The site on this PRC-barrel domain-containing protein from Actinomycetes poses a mixed chemical problem. Hydrophobic strands lie beside loops that offer acidic side chains and exposed backbone, so a binder must cover greasy surface while giving polar groups partners to replace water.

Target sequence: MLFSEATGRTVISTSTAETVGTVAGLLIDAATARIVAVQLKKTSGNGDTLHWPDLTSFGADRVTVPNADVVTTATGTAADLGTKSTELLGKRLLTDAGTEIGTVDDIDFDPASGVVIALRTRDGAVDGDRLIGCGSYAVIVKHS

Starting nanobody: EVQLVESGGGLVQAGGSLRLSCVASGINIEEYALAWYRQPPGNERDWVATIVGRSTTYADSVKGRFTVSRDNAKNTLYLQMNSLEPEDTATYYCWDMERGIWGQGTLVTVSS

Predicted structure:
């Protein structure tokens, strides 16, 4: 599933069938190549963060959660990442040999596991298992 | 205030050794991708070595002679340079590849 397709997707509580919010972003831990949280907008409560383990399903049409209470402020890894890695899209892509290989145009992820499958660039895809770091300047991948 | 400061450069004879240090302040270097680059006089900056976590990668021209390492307790990156050759003469820079921060450089001159 592409991140660009996931943005704007409605988040629904399975307990009430009510809208809880809308997908605005993904927090990705570059060191593990995994989504740790979903950032929301237009939330019904005070929180804006849906931690990945609290998802019921990341579906083709809607994201589901058991109830609105799982949408909180970011904690743990998600809080740390909210300061540095929410902006993978459009970011400079470097190899660990210092070669600039383009920019991150989109992110392909597995909606069941939250694993980053690939980073999409103008010239092709970079496997998610090459992902090793991300900061304000660049995303870093293994050169081979 | 974020800084990377290199030191340990100087004049050394061919076949000699030097150890360069890069001390970070205002940022933590643990878990970040860090690199050494060098700029020979009148030339572009060339990549030398990268460290990410415990993984290291080297340019072919320095492989087997140079070793990059990190001391997280001292927030310091090192470059051990052995079997130095005159073509290793350059200003050496450390670089935080993820945050885009360069050091100011330290000059290494290798005499024949």
């Amino acid at each position: 599933m592409l991140f660009s397709e996931a943005t704007g997707r409605t988040v629904i509580s399975t307990s009430t069938a009510e809208t809880v919010g809308t997908v605005a972003g993904l927090l990705i831990d570059a060191a593990t190549a995994r989504i740790v949280a979903v950032q929301l907008k237009k939330t019904s409560g005070n929180g804006d963060t849906l931690h990945w383990p609290d998802l019921t399903s990341f579906g083709a049409d809607r994201v589901t959660v058991p109830n609105a209470d799982v949408v909180t402020t970011a904690t743990g890894t998600a809080a740390d990442l909210g300061t540095k890695s929410t902006e993978l899209l459009g970011k400079r892509l470097l190899t660990d040999a210092g070669t600039e290989i383009g920019t991150v145009d989109d992110i392909d992820f597995d909606p069941a596991s939250g694993v980053v499958i690939a980073l999409r660039t103008r010239d092709g895809a970079v496997d998610g298992d090459r992902l090793i770091g991300c900061g304000s300047y660049a995303v870093i991948v293994k050169h081979s | 205030e974020v800084q990377l400061v290199e030191s340990g450069g100087g004049l050394v004879q061919a076949g000699g050794s030097l150890r360069l240090s890069c001390v970070a302040s205002g940022i933590n270097i643990e878990e970040y991708a860090l690199a050494w680059y060098r700029q020979p006089p009148g030339n572009e900056r060339d990549w030398v070595a990268t460290i990410v976590g415990r993984s290291t990668t080297y340019a072919d021209s320095v492989k087997g002679r140079f070793t990059v390492s990190r001391d997280n307790a001292k927030n310091t990156l090192y470059l051990q340079m052995n079997s130095l050759e005159p073509e290793d003469t350059a200003t050496y820079y450390c670089w935080d590849m993820e945050r885009g921060i360069w050091g100011q450089g330290t000059l290494v001159t290798v005499s024949s």

All structures and outcomes here come from computation, with no affinity ever measured. Residues are numbered sequentially along each chain, without an antibody numbering scheme.

At the start, the binder's CDR2 meets target D96 and I132, while CDR3 runs along target G133 to A138. Each candidate is built on and compared with the baseline, the best design so far.

## Candidate 1

The edits are E98->D and R99->Y, both in CDR3. Binder E98 rests against target G133, C134 and I140 and makes backbone hydrogen bonds with S136 to A138; binder R99 only grazes S136 and Y137. The predicted effect is negative, and the binder cannot be placed reliably. Aspartate keeps the charge but may lack the reach, though tyrosine could also be responsible.

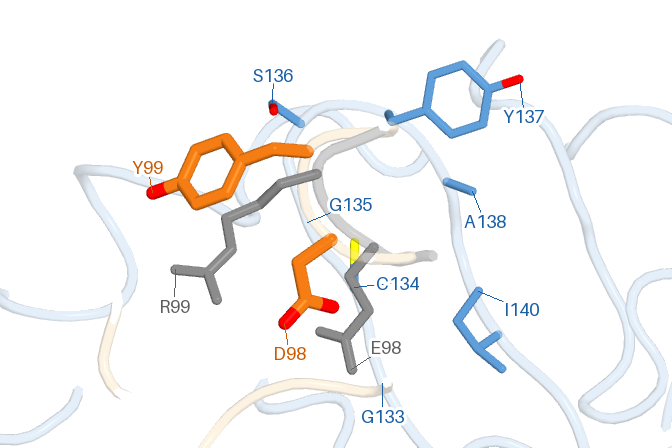
E98->D and R99->Y beside target G133 to A138 and I140, with old side chains gray, new ones orange and target residues blue. The close-ups each come from a single predicted structure, whose polar contacts are dashed; a bond that most other predictions lack is treated as absent in the text.

## Candidate 2

Y32->F removes a CDR1 hydroxyl that hydrogen-bonds to target K84, and R99->N replaces the loosely engaged arginine. Predicted affinity is essentially unchanged, so the baseline stays. Binder F32 leans on K84, and N99 hydrogen-bonds to target S136. The hydroxyl may be dispensable, or the edits may offset each other.

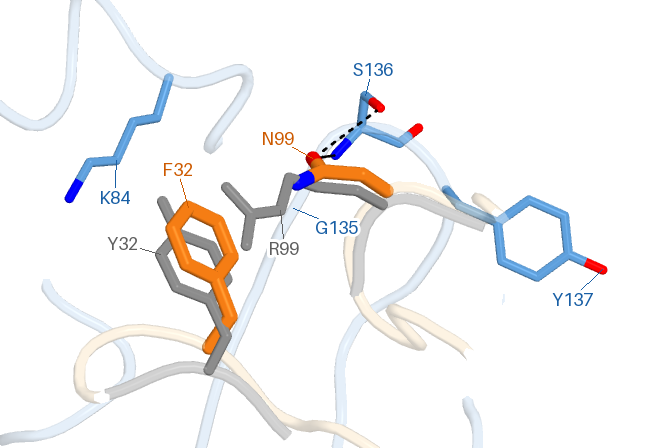
Y32->F and R99->N near target K84, S136 and Y137.

## Candidate 3

R99->M alone removes the positive charge beside target S136 and Y137. Predicted affinity increases, and this becomes the baseline. Methionine also only grazes them, but binder M97 now reaches target I140 and binder E98 forms a salt bridge with target K84. The benefit may come from letting neighbors settle.

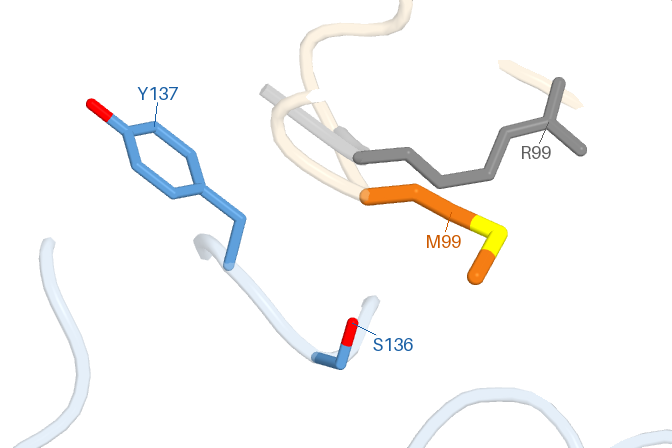
R99->M beside target S136 and Y137.

## Candidate 4

T50->Q lengthens a CDR2 residue that sits against target D96 and hydrogen-bonds to its backbone. The modelled interface deteriorates sharply, leaving no dependable binding geometry. Glutamine can still donate hydrogen bonds, but probably overshoots a partner this close.

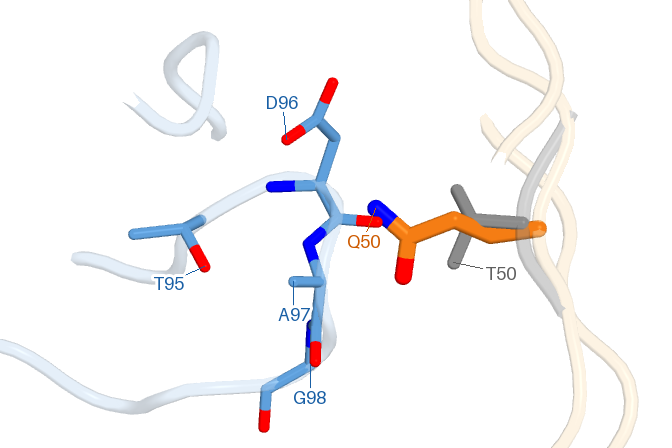
T50->Q beside target T95 to G98.

## Candidate 5

Y32->K replaces the ring lying against target K84, and V52->I enlarges a CDR2 contact with target I132. This is a poorer predicted binder, with an uncertain placement. Repulsion between lysines and crowding at I132 are both plausible.

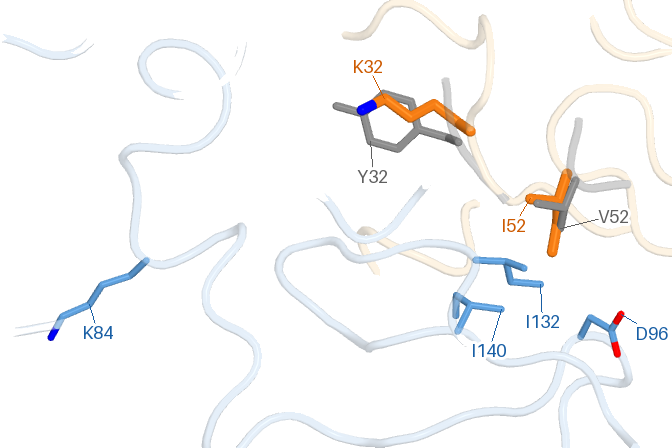
Y32->K and V52->I with target K84, D96, I132 and I140.

## Candidate 6

Y32->R puts another positive charge where tyrosine touches target K84, while T57->Y enlarges a CDR2 threonine that here only brushes target D96. The pair is computed to be strongly unfavorable, and the model settles on no clear arrangement. Charge may again be at fault, as may the bulky new ring.

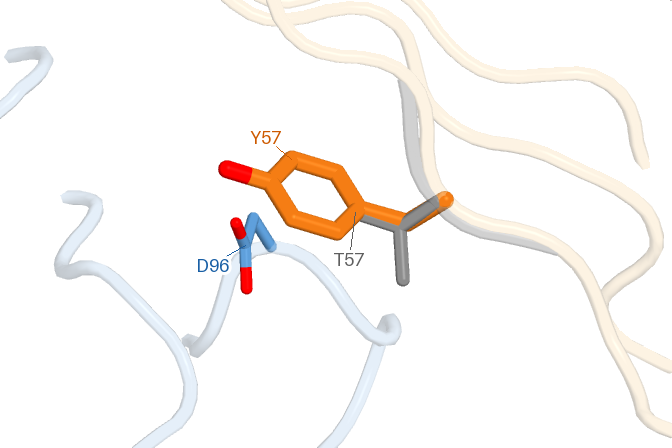
T57->Y beside target D96.

## Candidate 7

T50->H and E98->L change the binder's partner for the target D96 backbone and its salt bridge to target K84. Predicted affinity decreases greatly, and the docking becomes unreliable. Histidine may be too large, like glutamine before it, and leucine cannot form a salt bridge.

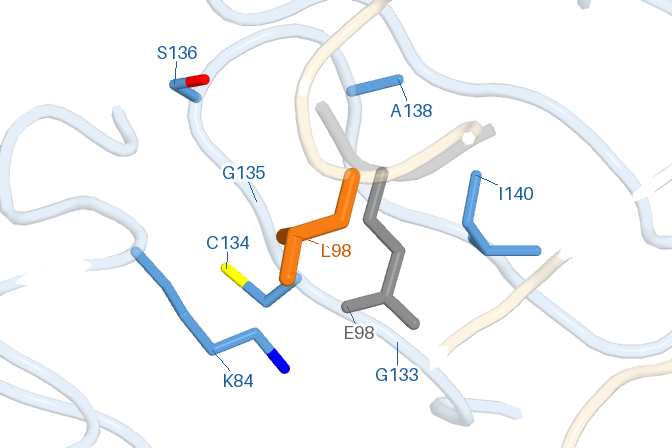
E98->L near target K84, G133 to S136 and I140.

## Candidate 8

E31->D shortens a CDR1 acid that scarcely reaches target K84, and S55->G strips the side chain from a CDR2 residue with no lasting target contact. The modelled interface improves greatly, giving a new baseline.

The binder shifts. Its D31 forms a salt bridge with K84 and backbone hydrogen bonds with target S136, while G55 skims target I132. Binder Y32 moves from K84 to S136 and Y137, and framework Y37 hydrogen-bonds to the target A97 backbone, although binder W95 leaves target L94 and Y137. The smaller residues may permit this new seating, but neither can be credited alone.

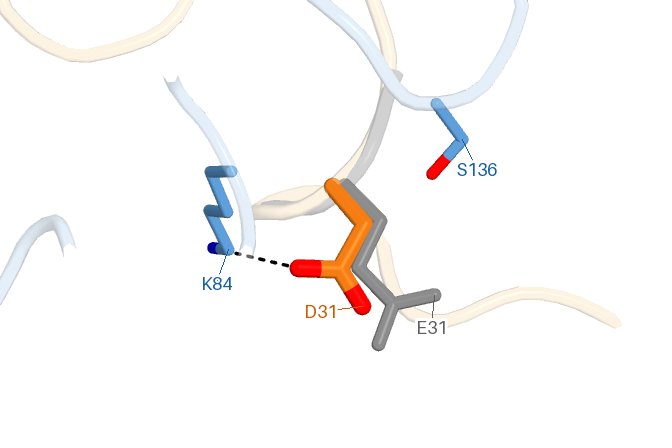
E31->D with target K84 and S136.

## Candidate 9

Y32->W enlarges the ring now resting on target S136 and Y137. The predicted effect is strongly negative, and no trustworthy complex emerges. The space probably suits a single ring better than two fused ones.

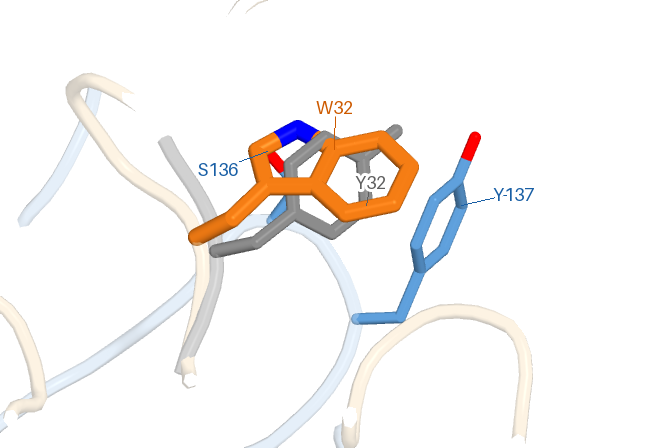
Y32->W beside target S136 and Y137.

## Candidate 10

This candidate combines T57->Y and E98->D. Binder T57 now hydrogen-bonds to target D96 and touches I132, while binder E98 hydrogen-bonds to the backbone of target S136 to A138. It is a much poorer predicted binder, without a well-defined position. Tyrosine may displace the short-range hydrogen bond, and aspartate may fall short of the loop.

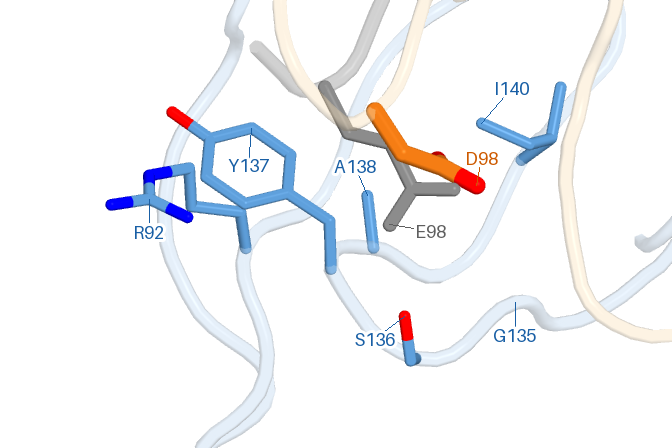
E98->D near target R92, G135 to A138 and I140.

## Candidate 11

V52->I, on its own, adds one carbon to a valine nestled against target I132, G133, C134 and I140. Predicted affinity decreases steeply, and the binder's placement becomes doubtful. Both residues are hydrophobic and branched, so the likely problem is size: valine seems to fill the space already.

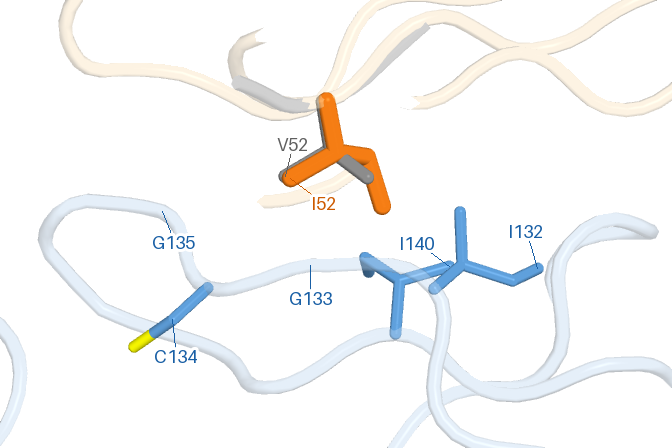
V52->I against target I132 to G135 and I140.

## Candidate 12

T57->V swaps the hydroxyl bonded to target D96 for a methyl, and E98->G deletes the side chain lying along target G135 to A138. The result is computed to be highly unfavorable, with no convincing docking. Valine keeps threonine's shape but cannot make its hydrogen bond, and glycine may loosen CDR3; either could explain the loss.

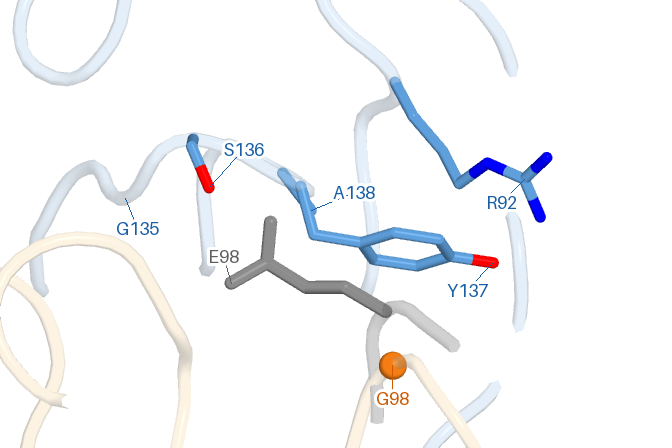
E98->G near target R92 and G135 to A138.

## Candidate 13

Y32->E exchanges the ring on target S136 and Y137 for an acid. The modelled interface deteriorates markedly. Binder E32 gains a salt bridge with target K84, but the binder shifts, breaking the hydrogen bonds from its D31 to S136 and its Y37 to target A97. One attractive charge pair apparently cannot repay that disruption.

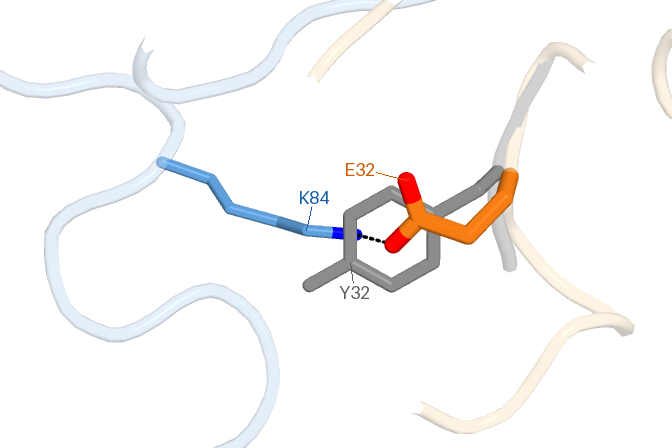
Y32->E with target K84.

## Candidate 14

E30->M in CDR1 and G100->D in CDR3 alter residues with no persistent target contact. The predicted effect is positive, and both edits join the baseline. Neither new residue holds a contact either, so the contacts do not explain the gain.

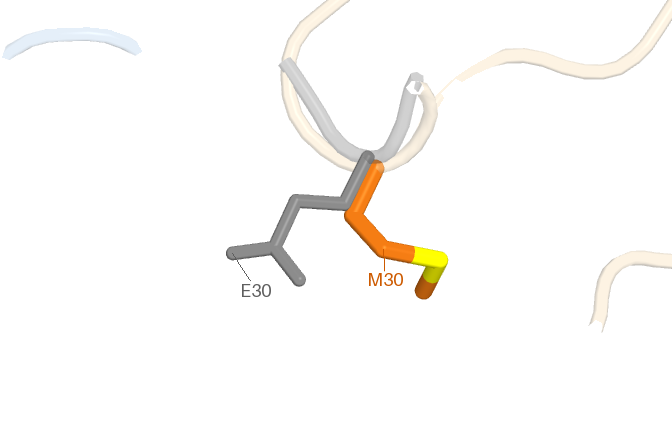
E30->M, with no target residue close enough to be drawn.

## Candidate 15

D31->E lengthens the residue whose backbone bonds to target S136, and V52->T puts a hydroxyl against the patch around target I132. Predicted affinity decreases substantially. In a shifted complex, binder E31 pairs with target K84 instead of S136, T52 retains only I132, and binder Y32 and Y37 lose contacts. New hydrogen bonds from binder R54 do not compensate, suggesting that the earlier seating matters more.

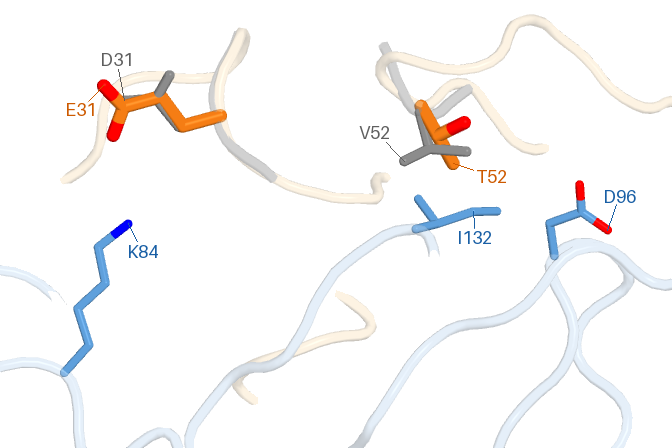
D31->E and V52->T with target K84, D96 and I132.

## Candidate 16

G55->A adds a methyl where the binder skims target I132, and M97->I branches a CDR3 side chain resting on target D96. The pair is computed to be unfavorable. Binder A55 now presses on I132, I97 touches target G98 instead, and binder T57 loses its snug fit against D96. Looser coverage of D96 may be the cost.

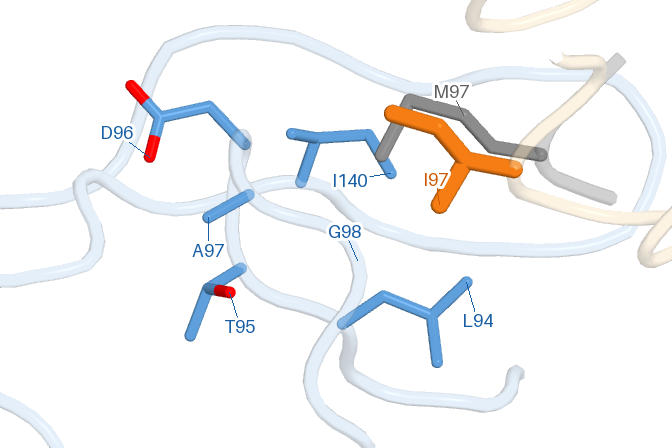
M97->I near target L94 to G98 and I140.

## Candidate 17

V52->F and G55->Y introduce rings where valine fits the hydrophobic patch and glycine passes target I132. This is a far poorer predicted binder. Binder F52 extends to target G135 and Y55 hydrogen-bonds to target D96, but framework W47 loses its hold on D96 and H143. The added bulk may prop the framework away.

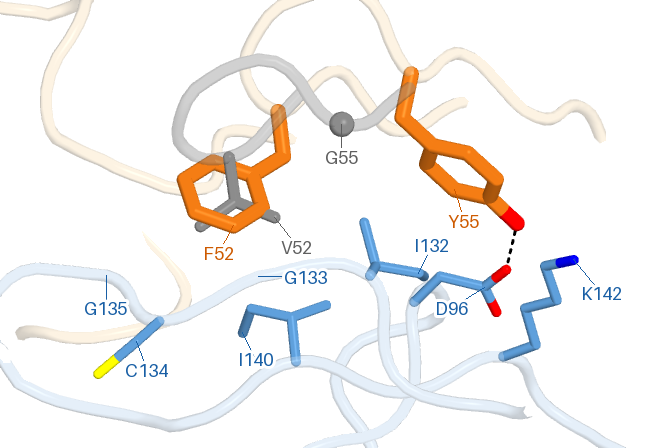
V52->F and G55->Y near target D96, I132 to G135 and I140.

## Candidate 18

V52->F again enlarges the valine on the hydrophobic patch, now with E98->M, which removes the acid along target G135 to A138. The predicted effect is heavily negative. The binder shifts: its F52 keeps only target I132, M98 takes over G133, C134 and I140, and D31 loses its bonds to target S136. Extra hydrophobic bulk seems to rearrange the interface without improving it.

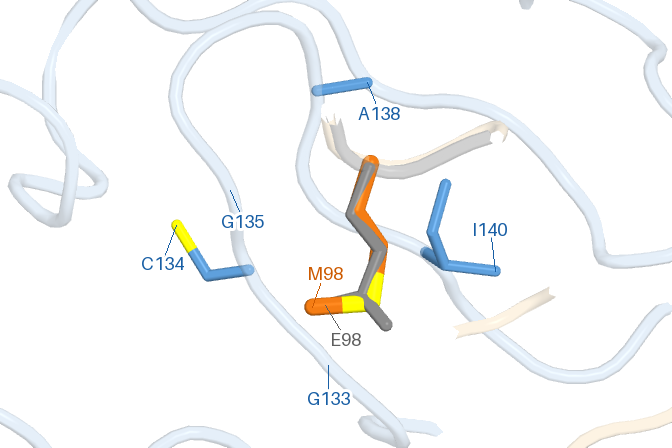
E98->M near target G133 to G135, A138 and I140.

## The resulting design

The best design is candidate 14, carrying E30->M, E31->D, S55->G, R99->M and G100->D. It is a far better predicted binder than the start, and its interface is modelled with confidence.

Final nanobody: EVQLVESGGGLVQAGGSLRLSCVASGINIMDYALAWYRQPPGNERDWVATIVGRGTTYADSVKGRFTVSRDNAKNTLYLQMNSLEPEDTATYYCWDMEMDIWGQGTLVTVSS

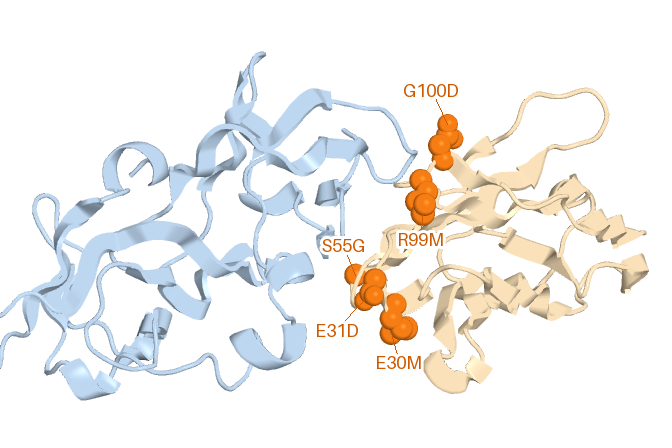
The final complex, with the target pale blue, the binder pale orange and side chains that differ from the start as orange spheres.

## What this target wants

The predictions favor compact side chains at the closest contacts: binder T50 and T57 hydrogen-bonding around target D96, and V52 on target I132, G133, C134 and I140. Framework W47 and Y37 hold the D96 and A97 backbone, while binder R54 pairs with target D29.

Along target G135 to A138, they favor D31, a single aromatic ring at 32, and E98 bonding to the loop's backbone. Glycine at binder position 55 and methionine at 99 accompany these. Evidence for 31, 55, 57 and 98 comes only from paired edits, so their individual roles are less certain.

The computed outcomes argue against enlarging binder positions 50, 52, 55 or 57, placing charge or tryptophan at 32, and replacing E98. A new salt bridge or broader contact is not expected to help if it unseats the surrounding hydrogen bonds.